Replacements in an antibody Fv against a Gimesia cupin domain-containing protein

The starting design was an antibody Fv, modeled with both its heavy chain (HC) and light chain (LC) against a cupin domain-containing protein from Gimesia. Nothing here was measured; every structure and effect is a prediction.

Target: MDHITRPQEQDEYYFEEGCYILEMSSPDVDPEVSLARARVEPGKRTRFHRLKGTFERYIMLSGTGLVEVGDYEPTEVYPGDVVRIPPDTDQRITNIGEDDLVFLVVCNPHFLRSCYTDSEDLRTSGS

Starting design: VH: EVTLKESGPALVKPTQTLTLTCTFSGFSLSKSGISIGWIRQPPGKALEWLANILSNDIKFYNPSLKNRLTISKDTSKNQVVLTMTNMDPVDTATYYCAREDSGSFDVWGQGTMVTVSS VL: DIQMTQSPSSLSASVGDRVTITCLASEDIHGFLAWYQQKPGKAPKLLIYAADKLESGVPSRFSGSGSGTDYTLTISSLQPEDFATYYCQQDVLIYLTFGGGTKVEIK

Co-folded model of the target and the binder:
């Protein structure tokens, strides 16, 4: 059924960014928008990264996070909050709570691995 | 040029409170991924992380020492202050402040030696 | 809490030798690991971050590798200025921990 996706928990995987990802869309079917569930264990955090040409939103579902976006001050986020991240903007989220931090990641256009850049790689350009 | 410099007493008596100041320049604490941390090193021994502080006053402490530590900042003076209560001779160490950038400490102060003895 | 165990605690080597230092984490740290060099009387210096990424200005003879719980710092051809103590550090948790250090001495 093309109009209904039923993600299976066994398909969750650890993504190198530093979180567990359960994909809820595919670029072949949903080229304009992607959905995934992200899960960060207590006290852990994602790497700084940016997405080329891709607008991103985190929709917070449970837990307490600390989000860092571009030049904005680090900000605590709670269930129901929405974090907007413009294209090509460094981002990181940290689980500062004692339970799993769970949120939806919405990207437009659809997330492509080729658009992902680990912002820490950019530190190695010459001094 | 990014710099950090520790200042405080070289000698502290047992049970006293240690106050150390880190004065930094050349960078903004408000940038994402940046924090200032304190690390100590007893003579001839390994590095031990103590605490970090972010621009929005979010603080992380070493769990084994958290009831003895307080970290604070005065952004108008570019200073971060570490307070450690109930000092003991085993706390004799060189104390460093350092900039943390994305999980690692890329710039360190020269360190300040603190001796705890009567 | 994540414990970091370095081995060996010390080693003796000659200029030109290939040196390997290991760091074992008590749980999977997913490449969230840094290596530091410290010379006597000096502050530590960052060499490697994110397990295998070379910090700016660090000679290419230094390299990092590993995954999961097992990580390695390699010096491909030891130079006189490389005699120092080396520390690993994990940052997968906000509560940071260092390894016990590996002292590299002249033979």
């Amino acid at each position: 059924m093309d109009h209904i996706t039923r993600p299976q928990e066994q398909d969750e995987y650890y993504f190198e960014e530093g979180c567990y990802i359960l994909e809820m869309s595919s670029p072949d079917v949903d080229p304009e928008v992607s959905l995934a569930r992200a899960r960060v264990e207590p006290g852990k955090r994602t790497r700084f990264h940016r997405l080329k040409g891709t607008f991103e939103r985190y929709i917070m579902l449970s837990g307490t996070g600390l989000v860092e976006v571009g030049d904005y001050e680090p900000t605590e986020v709670y269930p129901g909050d929405v974090v907007r991240i413009p294209p090509d903007t460094d981002q990181r989220i940290t689980n500062i709570g004692e339970d799993d931090l769970v949120f939806l990641v919405v990207c437009n256009p659809h997330f492509l691995r080729s658009c992902y850049t680990d912002s820490e790689d950019l530190r190695t350009s010459g001094s | 040029e990014v710099t950090l410099k520790e200042s405080g007493p070289a000698l502290v008596k047992p049970t006293q409170t240690l106050t150390l100041t880190c004065t930094f320049s050349g960078f903004s604490l408000s940038k994402s991924g940046i924090s200032i941390g304190w690390i100590r090193q007893p003579p001839g021994k390994a590095l031990e992380w103590l605490a970090n502080i972010l621009s929005n006053d979010i603080k992380f402490y070493n769990p084994s020492l958290k009831n003895r530590l307080t970290i604070s900042k005065d952004t108008s003076k570019n200073q971060v202050v570490l307070t450690m209560t109930n000092m003991d001779p085993v706390d004799t160490a060189t104390y460093y402040c350092a900039r943390e950038d994305s999980g690692s400490f890329d710039v360190w102060g020269q360190g300040t030696m603190v001796t705890v003895s009567s | 809490d994540i414990q970091m165990t370095q081995s060996p605690s010390s080693l003796s080597a000659s200029v030109g030798d290939r040196v390997t230092i290991t760091c074992l984490a008590s749980e999977d740290i997913h490449g969230f690991l840094a290596w530091y060099q410290q010379k006597p009387g000096k502050a530590p210096k960052l060499l490697i971050y994110a397990a295998d990424k070379l910090e700016s200005g660090v000679p290419s003879r230094f390299s990092g590798s590993g995954s999961g719980t097992d990580y390695t710092l390699t010096i491909s051809s030891l130079q006189p200025e490389d005699f120092a103590t080396y520390y690993c550090q994990q940052d997968v948790l906000i509560y940071l921990t260092f390894g016990g250090g590996t002292k590299v001495e002249i033979k």

Numbering is sequential along each chain. Antibody residues carry HC or LC, and unprefixed residues are the target's.

The LC covered a basic loop, with salt bridges from LC Glu27 to Lys44 and LC Asp91 to Arg45, and backbone hydrogen bonds to Gly43 and Arg47. LC Tyr49, LC Lys53 and LC Glu55 met the stretch from Glu120 to Arg123. The first two HC loops lay across Phe48, Glu68 and Pro74, while the third reached Arg45, Glu120 and Arg123.

1. The predicted effect of HC Gly33Glu, HC Phe60Tyr and LC Gly31Tyr on affinity was strongly detrimental. Originally, the glycine backbones bonded to Glu68 and Arg47, and HC Phe60 rested on Ile96. The mutant could not be placed reliably, so crowding or repulsion from Glu68 is only a guess. The starting design remained the current lead.

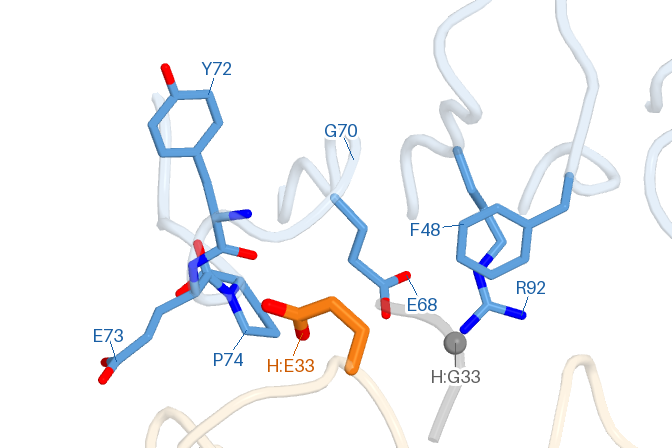
HC Gly33Glu laid onto the earlier pose near Phe48, Glu68 and Arg92, with the old side chain gray, the new one orange and target residues blue. Here and below, any dashes link polar atoms that lie close in one sampled model; the text counts only contacts that most of the models share.

2. Binding after HC Asp101Tyr was predicted to be much stronger. The aspartate had offered only a backbone hydrogen bond to Arg123. Tyrosine kept it, packed against Phe48, Glu120, Leu122 and Arg123, and bonded to the Asp121 backbone. The ring probably filled underused space while removing a negative charge from beside acidic residues. This mutant became the current lead.

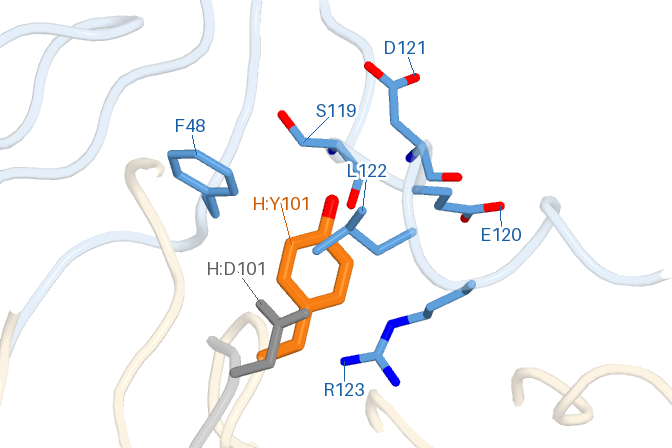
HC Asp101Tyr with Phe48 and Ser119 through Arg123.

3. The computed effect of HC Gly33Ala, LC Gly31Asn and LC Leu93Ser on binding was detrimental. Both former glycines kept their backbone bonds, and LC Ser93 held Lys44 but let go of Gly43. HC Ala33 now touched Phe48 while HC Tyr101 lost it, suggesting competition for space, though no single replacement could be blamed.

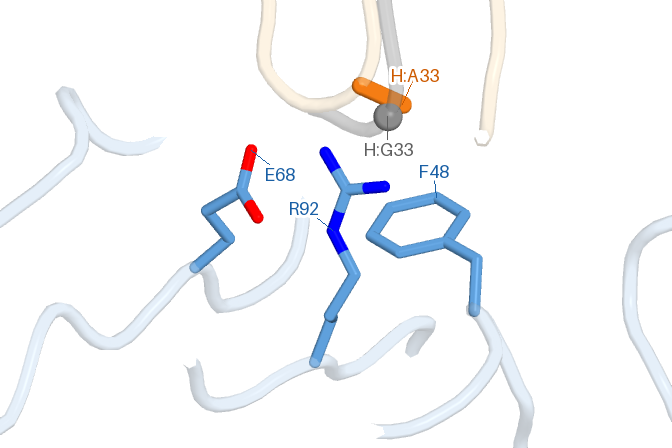
HC Gly33Ala beside Phe48, Glu68 and Arg92.

4. With HC Tyr101Val, LC Tyr49Pro and LC Asp91Glu applied, predicted binding was greatly reduced. Valine retained only the backbone bond to Arg123, proline gave up the hydrogen bond to Glu120, and LC Glu91 merely grazed Arg47. Removing both rings likely stripped much of the support from the Glu120 to Arg123 stretch.

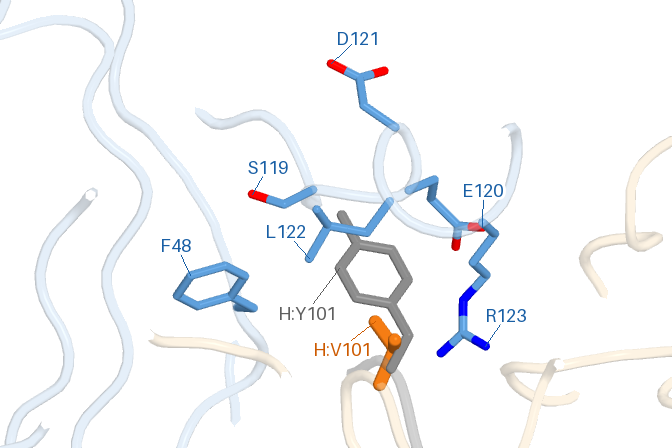
HC Tyr101Val with Phe48, Glu120, Leu122 and Arg123.

5. HC Ser55Gly and HC Asn56Gly were modeled together and appeared to enhance binding. The contacts did not explain this well: hydrogen bonds to Glu73 and the Pro74 backbone disappeared, leaving only glancing contact, although LC Tyr49 gained packing against Glu120. Glycines may have let the loop turn with less strain. Both were carried into the current lead.

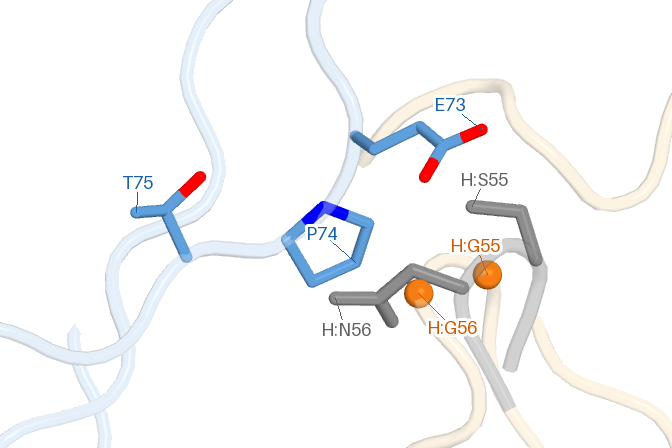
HC Ser55Gly and HC Asn56Gly near Glu73, Pro74 and Thr75.

6. For HC Gly56Asn, HC Tyr101Ile and LC Tyr49Glu, the expected effect on affinity was a large loss. Asparagine recovered its Pro74 contacts, but isoleucine kept only Leu122 packing and the backbone bond to Arg123. LC Glu49 formed a salt bridge with Arg123, yet lost Glu120 and sat near Asp118, where repulsion was plausible.

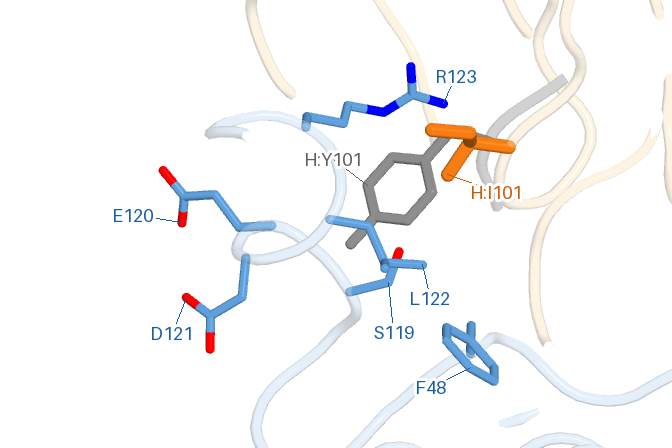
HC Tyr101Ile alongside Phe48 and Ser119 through Arg123.

7. Modeled binding after HC Ser102Trp was weaker. Tryptophan kept the serine's contact with Phe48 and added Ser119 and Glu120. However, HC Tyr101 lost Phe48 and its bond to Ser119, and HC Glu100 lost a salt bridge to Arg92. The rigid indole may have disturbed its neighbors without supplying polar bonds in return.

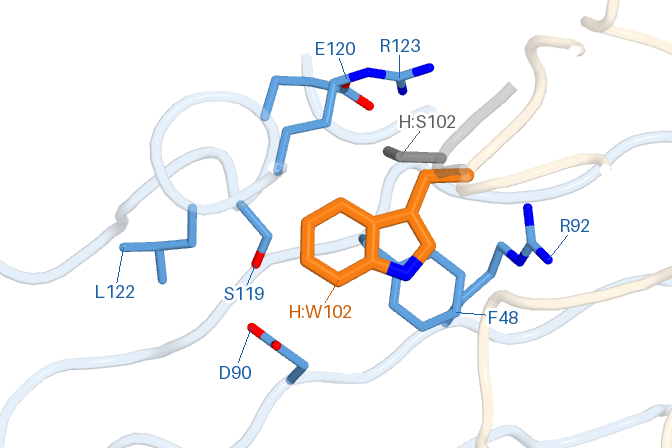
HC Ser102Trp among Phe48, Arg92, Ser119 and Glu120.

8. The effect of HC Tyr101Leu, HC Ser102Thr and LC Phe32Trp on predicted binding was severely detrimental. Leucine held only Leu122 and Arg123, while threonine stayed on Phe48. Tryptophan gained a hydrogen bond to Tyr14 and packing against Arg45 and Thr46, but neighboring LC His30 lost its backbone bond to Arg47. Again an aliphatic residue at HC 101 accompanied a large drop, though never as the sole replacement.

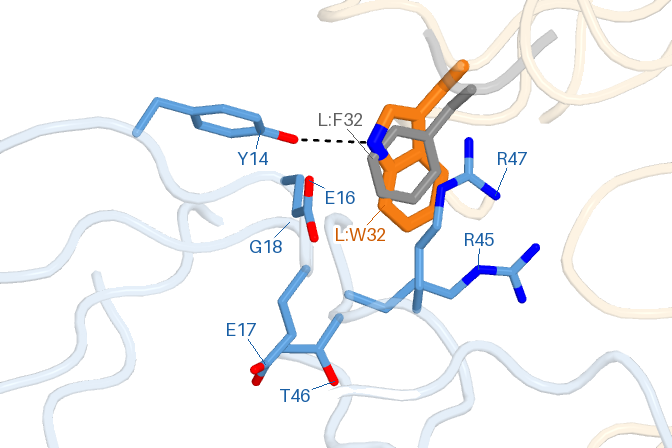
LC Phe32Trp with Tyr14, Gly18 and Arg45 through Arg47.

9. With HC Ser30Asn applied, binding was predicted to be maintained. Either side chain only skimmed Asp71 through Pro74, as suits a tolerant rim position. New bonds from HC Arg99 and HC Tyr101 to the Leu122 backbone brought no evident benefit, and the current lead stood.

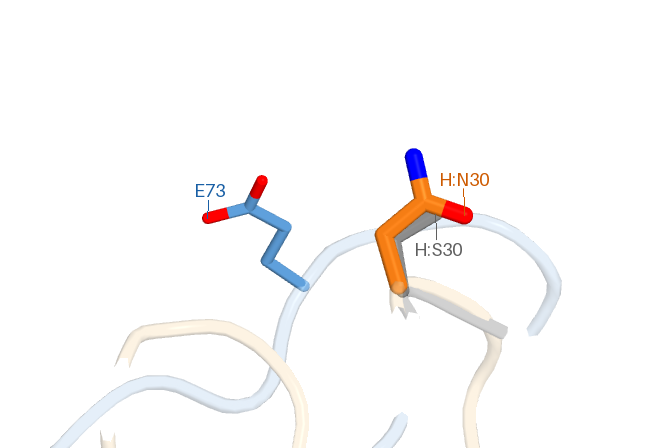
HC Ser30Asn next to Glu73.

10. The mutant with HC Ser32Met, HC Arg99Ser and LC Gly31Gln appeared in the model to bind less well. HC Ser32 had hydrogen-bonded to the backbone of Val69, Gly70 and Tyr72. Methionine packed more widely but lost those bonds, and HC Gly33 lost its bond to Glu68, plausibly a poor trade. HC Ser99 gave up only a faint contact, and LC Gln31 still bonded to Arg47.

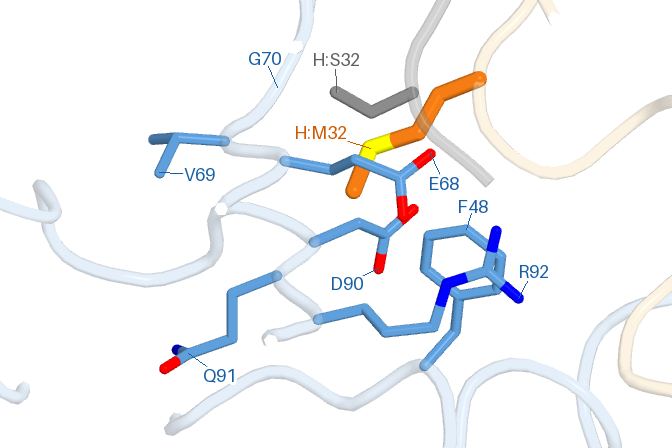
HC Ser32Met with Phe48, Glu68, Val69, Gly70 and Asp90.

11. The effect of HC Gly55Arg and LC Phe32Leu on computed affinity was strongly detrimental. Arginine reached the backbone of Gly70 and Tyr72, while HC Ser32 lost its hold on Glu68 and Val69 and HC Lys31 lost a salt bridge to Asp71. Leucine kept Arg47 but not Gly18. The long arginine may have intruded where the first HC loop already sat.

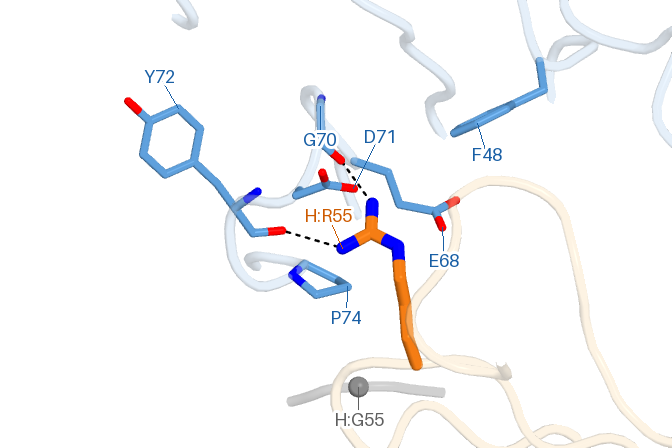
HC Gly55Arg near Glu68, Gly70, Asp71 and Tyr72.

12. Binding after HC Arg99Leu was expected to be about the same. Both residues scarcely reached Leu122, so the positive charge seemed dispensable here. HC Asp106 picked up contact with Arg123, but the replacement was not kept.

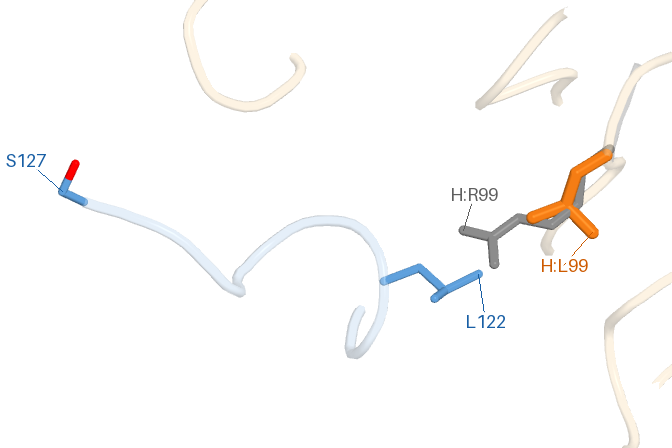
HC Arg99Leu with Leu122 and Ser127.

13. The modeled effect of HC Ser32Asp, HC Gly56Ala and LC Ile94Thr on binding was highly unfavorable. No dependable pose emerged, leaving the new contacts unknown. Aspartate would probably be a poor partner for the backbone carbonyls around Gly70, but the replacement of LC Ile94, which had rested on Gly43, could also have mattered.

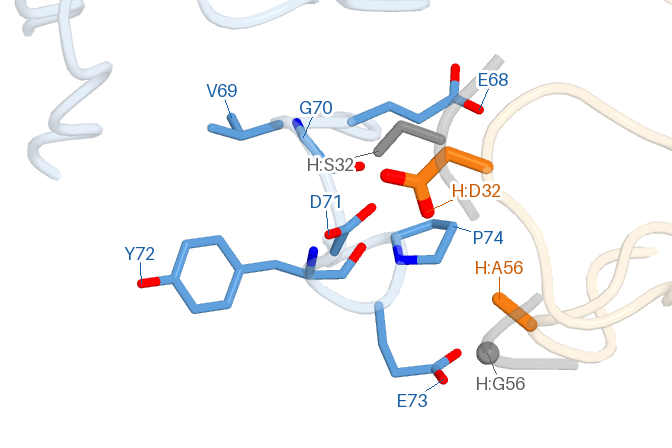
HC Ser32Asp and HC Gly56Ala with Glu68 through Pro74.

14. With HC Ser32Asn in place, predicted binding held roughly steady. Asparagine preserved packing against Phe48 and Glu68 and bonds to the Gly70 and Tyr72 backbone, though not to Val69. Unlike methionine or aspartate, its side chain donates hydrogen bonds, which may explain the tolerance. The current lead kept serine.

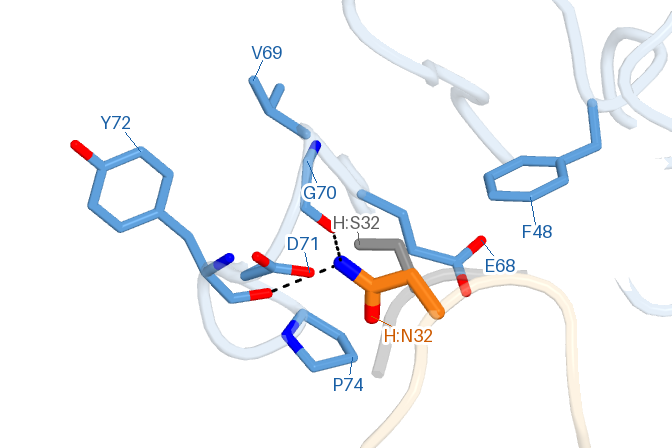
HC Ser32Asn beside Phe48, Glu68, Gly70 and Tyr72.

15. HC Ser102Arg, HC Gly103Ser and LC Leu93Ser, modeled together, appeared to strengthen binding. Arginine kept Phe48 and added Glu120 packing, a salt bridge to Asp90 and hydrogen bonds to Arg92 and Ser119, apparently outweighing its closeness to Arg50. HC Ser103 bonded to Glu120, where glycine had only brushed Arg92. LC Ser93 again lost Gly43, so the HC pair seemed the likelier source of the gain, though neither was isolated. All three entered the current lead.

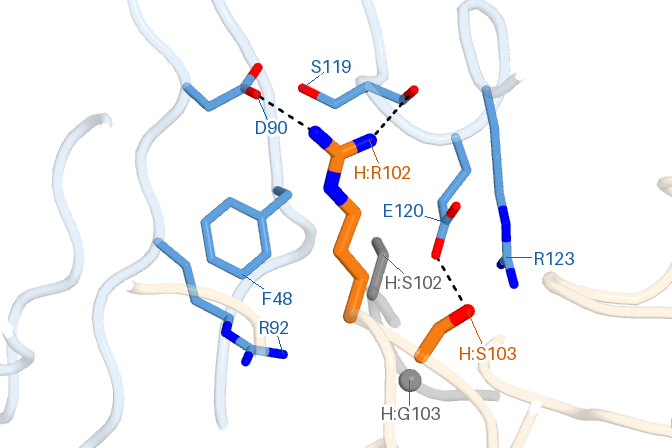
HC Ser102Arg and HC Gly103Ser with Phe48, Asp90, Arg92, Ser119 and Glu120.

16. From HC Lys31Thr and HC Gly55Ala, no real effect on affinity was expected. The lysine by now only skirted the target, and threonine made no lasting contact. Alanine settled against Pro74, while HC Ser32 lost some contacts and regained a bond to Gly70. Neither replacement was carried forward.

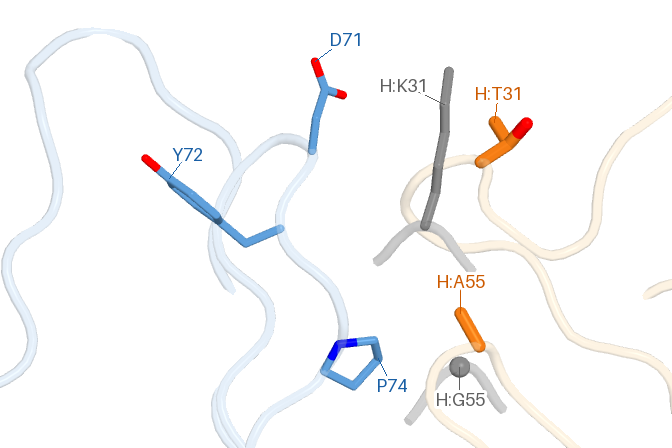
HC Lys31Thr and HC Gly55Ala near Asp71, Tyr72 and Pro74.

17. Computed binding after LC Phe32Ser was about the same. Ring packing against Gly18, Thr46 and Arg47 gave way to a hydrogen bond with Arg47, and LC His30 gained one to Tyr14. Those bonds may have offset the lost packing. The current lead was unchanged.

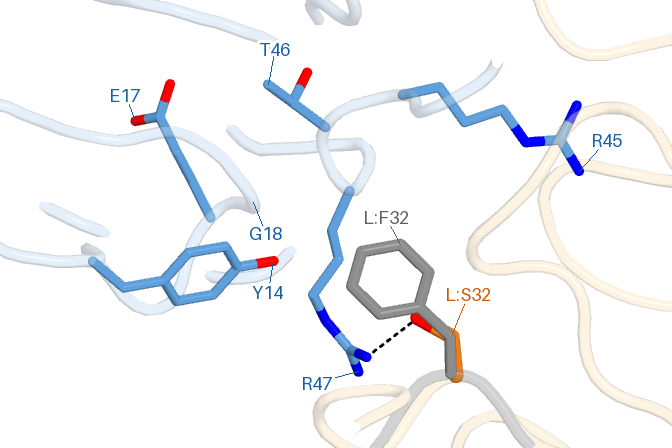
LC Phe32Ser with Tyr14, Gly18, Thr46 and Arg47.

The best design overall was mutant 15, predicted to bind far better than the start, with a confidently modeled interface. It carried HC Ser55Gly, HC Asn56Gly, HC Asp101Tyr, HC Ser102Arg, HC Gly103Ser and LC Leu93Ser.

Final design: VH: EVTLKESGPALVKPTQTLTLTCTFSGFSLSKSGISIGWIRQPPGKALEWLANILGGDIKFYNPSLKNRLTISKDTSKNQVVLTMTNMDPVDTATYYCAREYRSSFDVWGQGTMVTVSS VL: DIQMTQSPSSLSASVGDRVTITCLASEDIHGFLAWYQQKPGKAPKLLIYAADKLESGVPSRFSGSGSGTDYTLTISSLQPEDFATYYCQQDVSIYLTFGGGTKVEIK

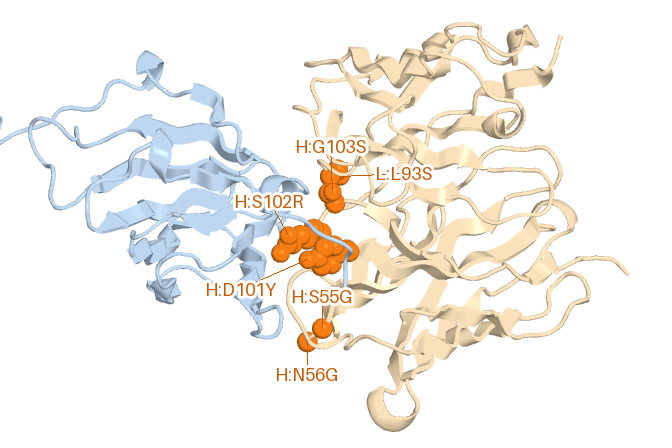
The whole final complex, with the target pale blue, the binder pale orange and side chains that differ from the start as orange spheres.

The predictions most clearly favored tyrosine at HC 101, which in the final model lay against Arg123 and Gly126. Beside it, they favored arginine at HC 102 together with serine at HC 103, supplying polar partners for Asp90 and Glu120. HC 32 suited a compact hydrogen-bond donor, and HC 55 and HC 56 suited glycine. The final interface also retained acids facing Lys44, Arg45 and Arg123 (LC Glu27, LC Asp91, HC Glu100 and LC Glu55), along with the LC Tyr49 ring. HC 30, HC 99 and LC 32 each tolerated a replacement.

The predictions argued against tryptophan at HC 102. Less certainly, since these came in combinations, they disfavored aliphatic residues at HC 101, methionine or aspartate at HC 32, arginine at HC 55, and replacing HC Gly33, LC Gly31 or LC Tyr49.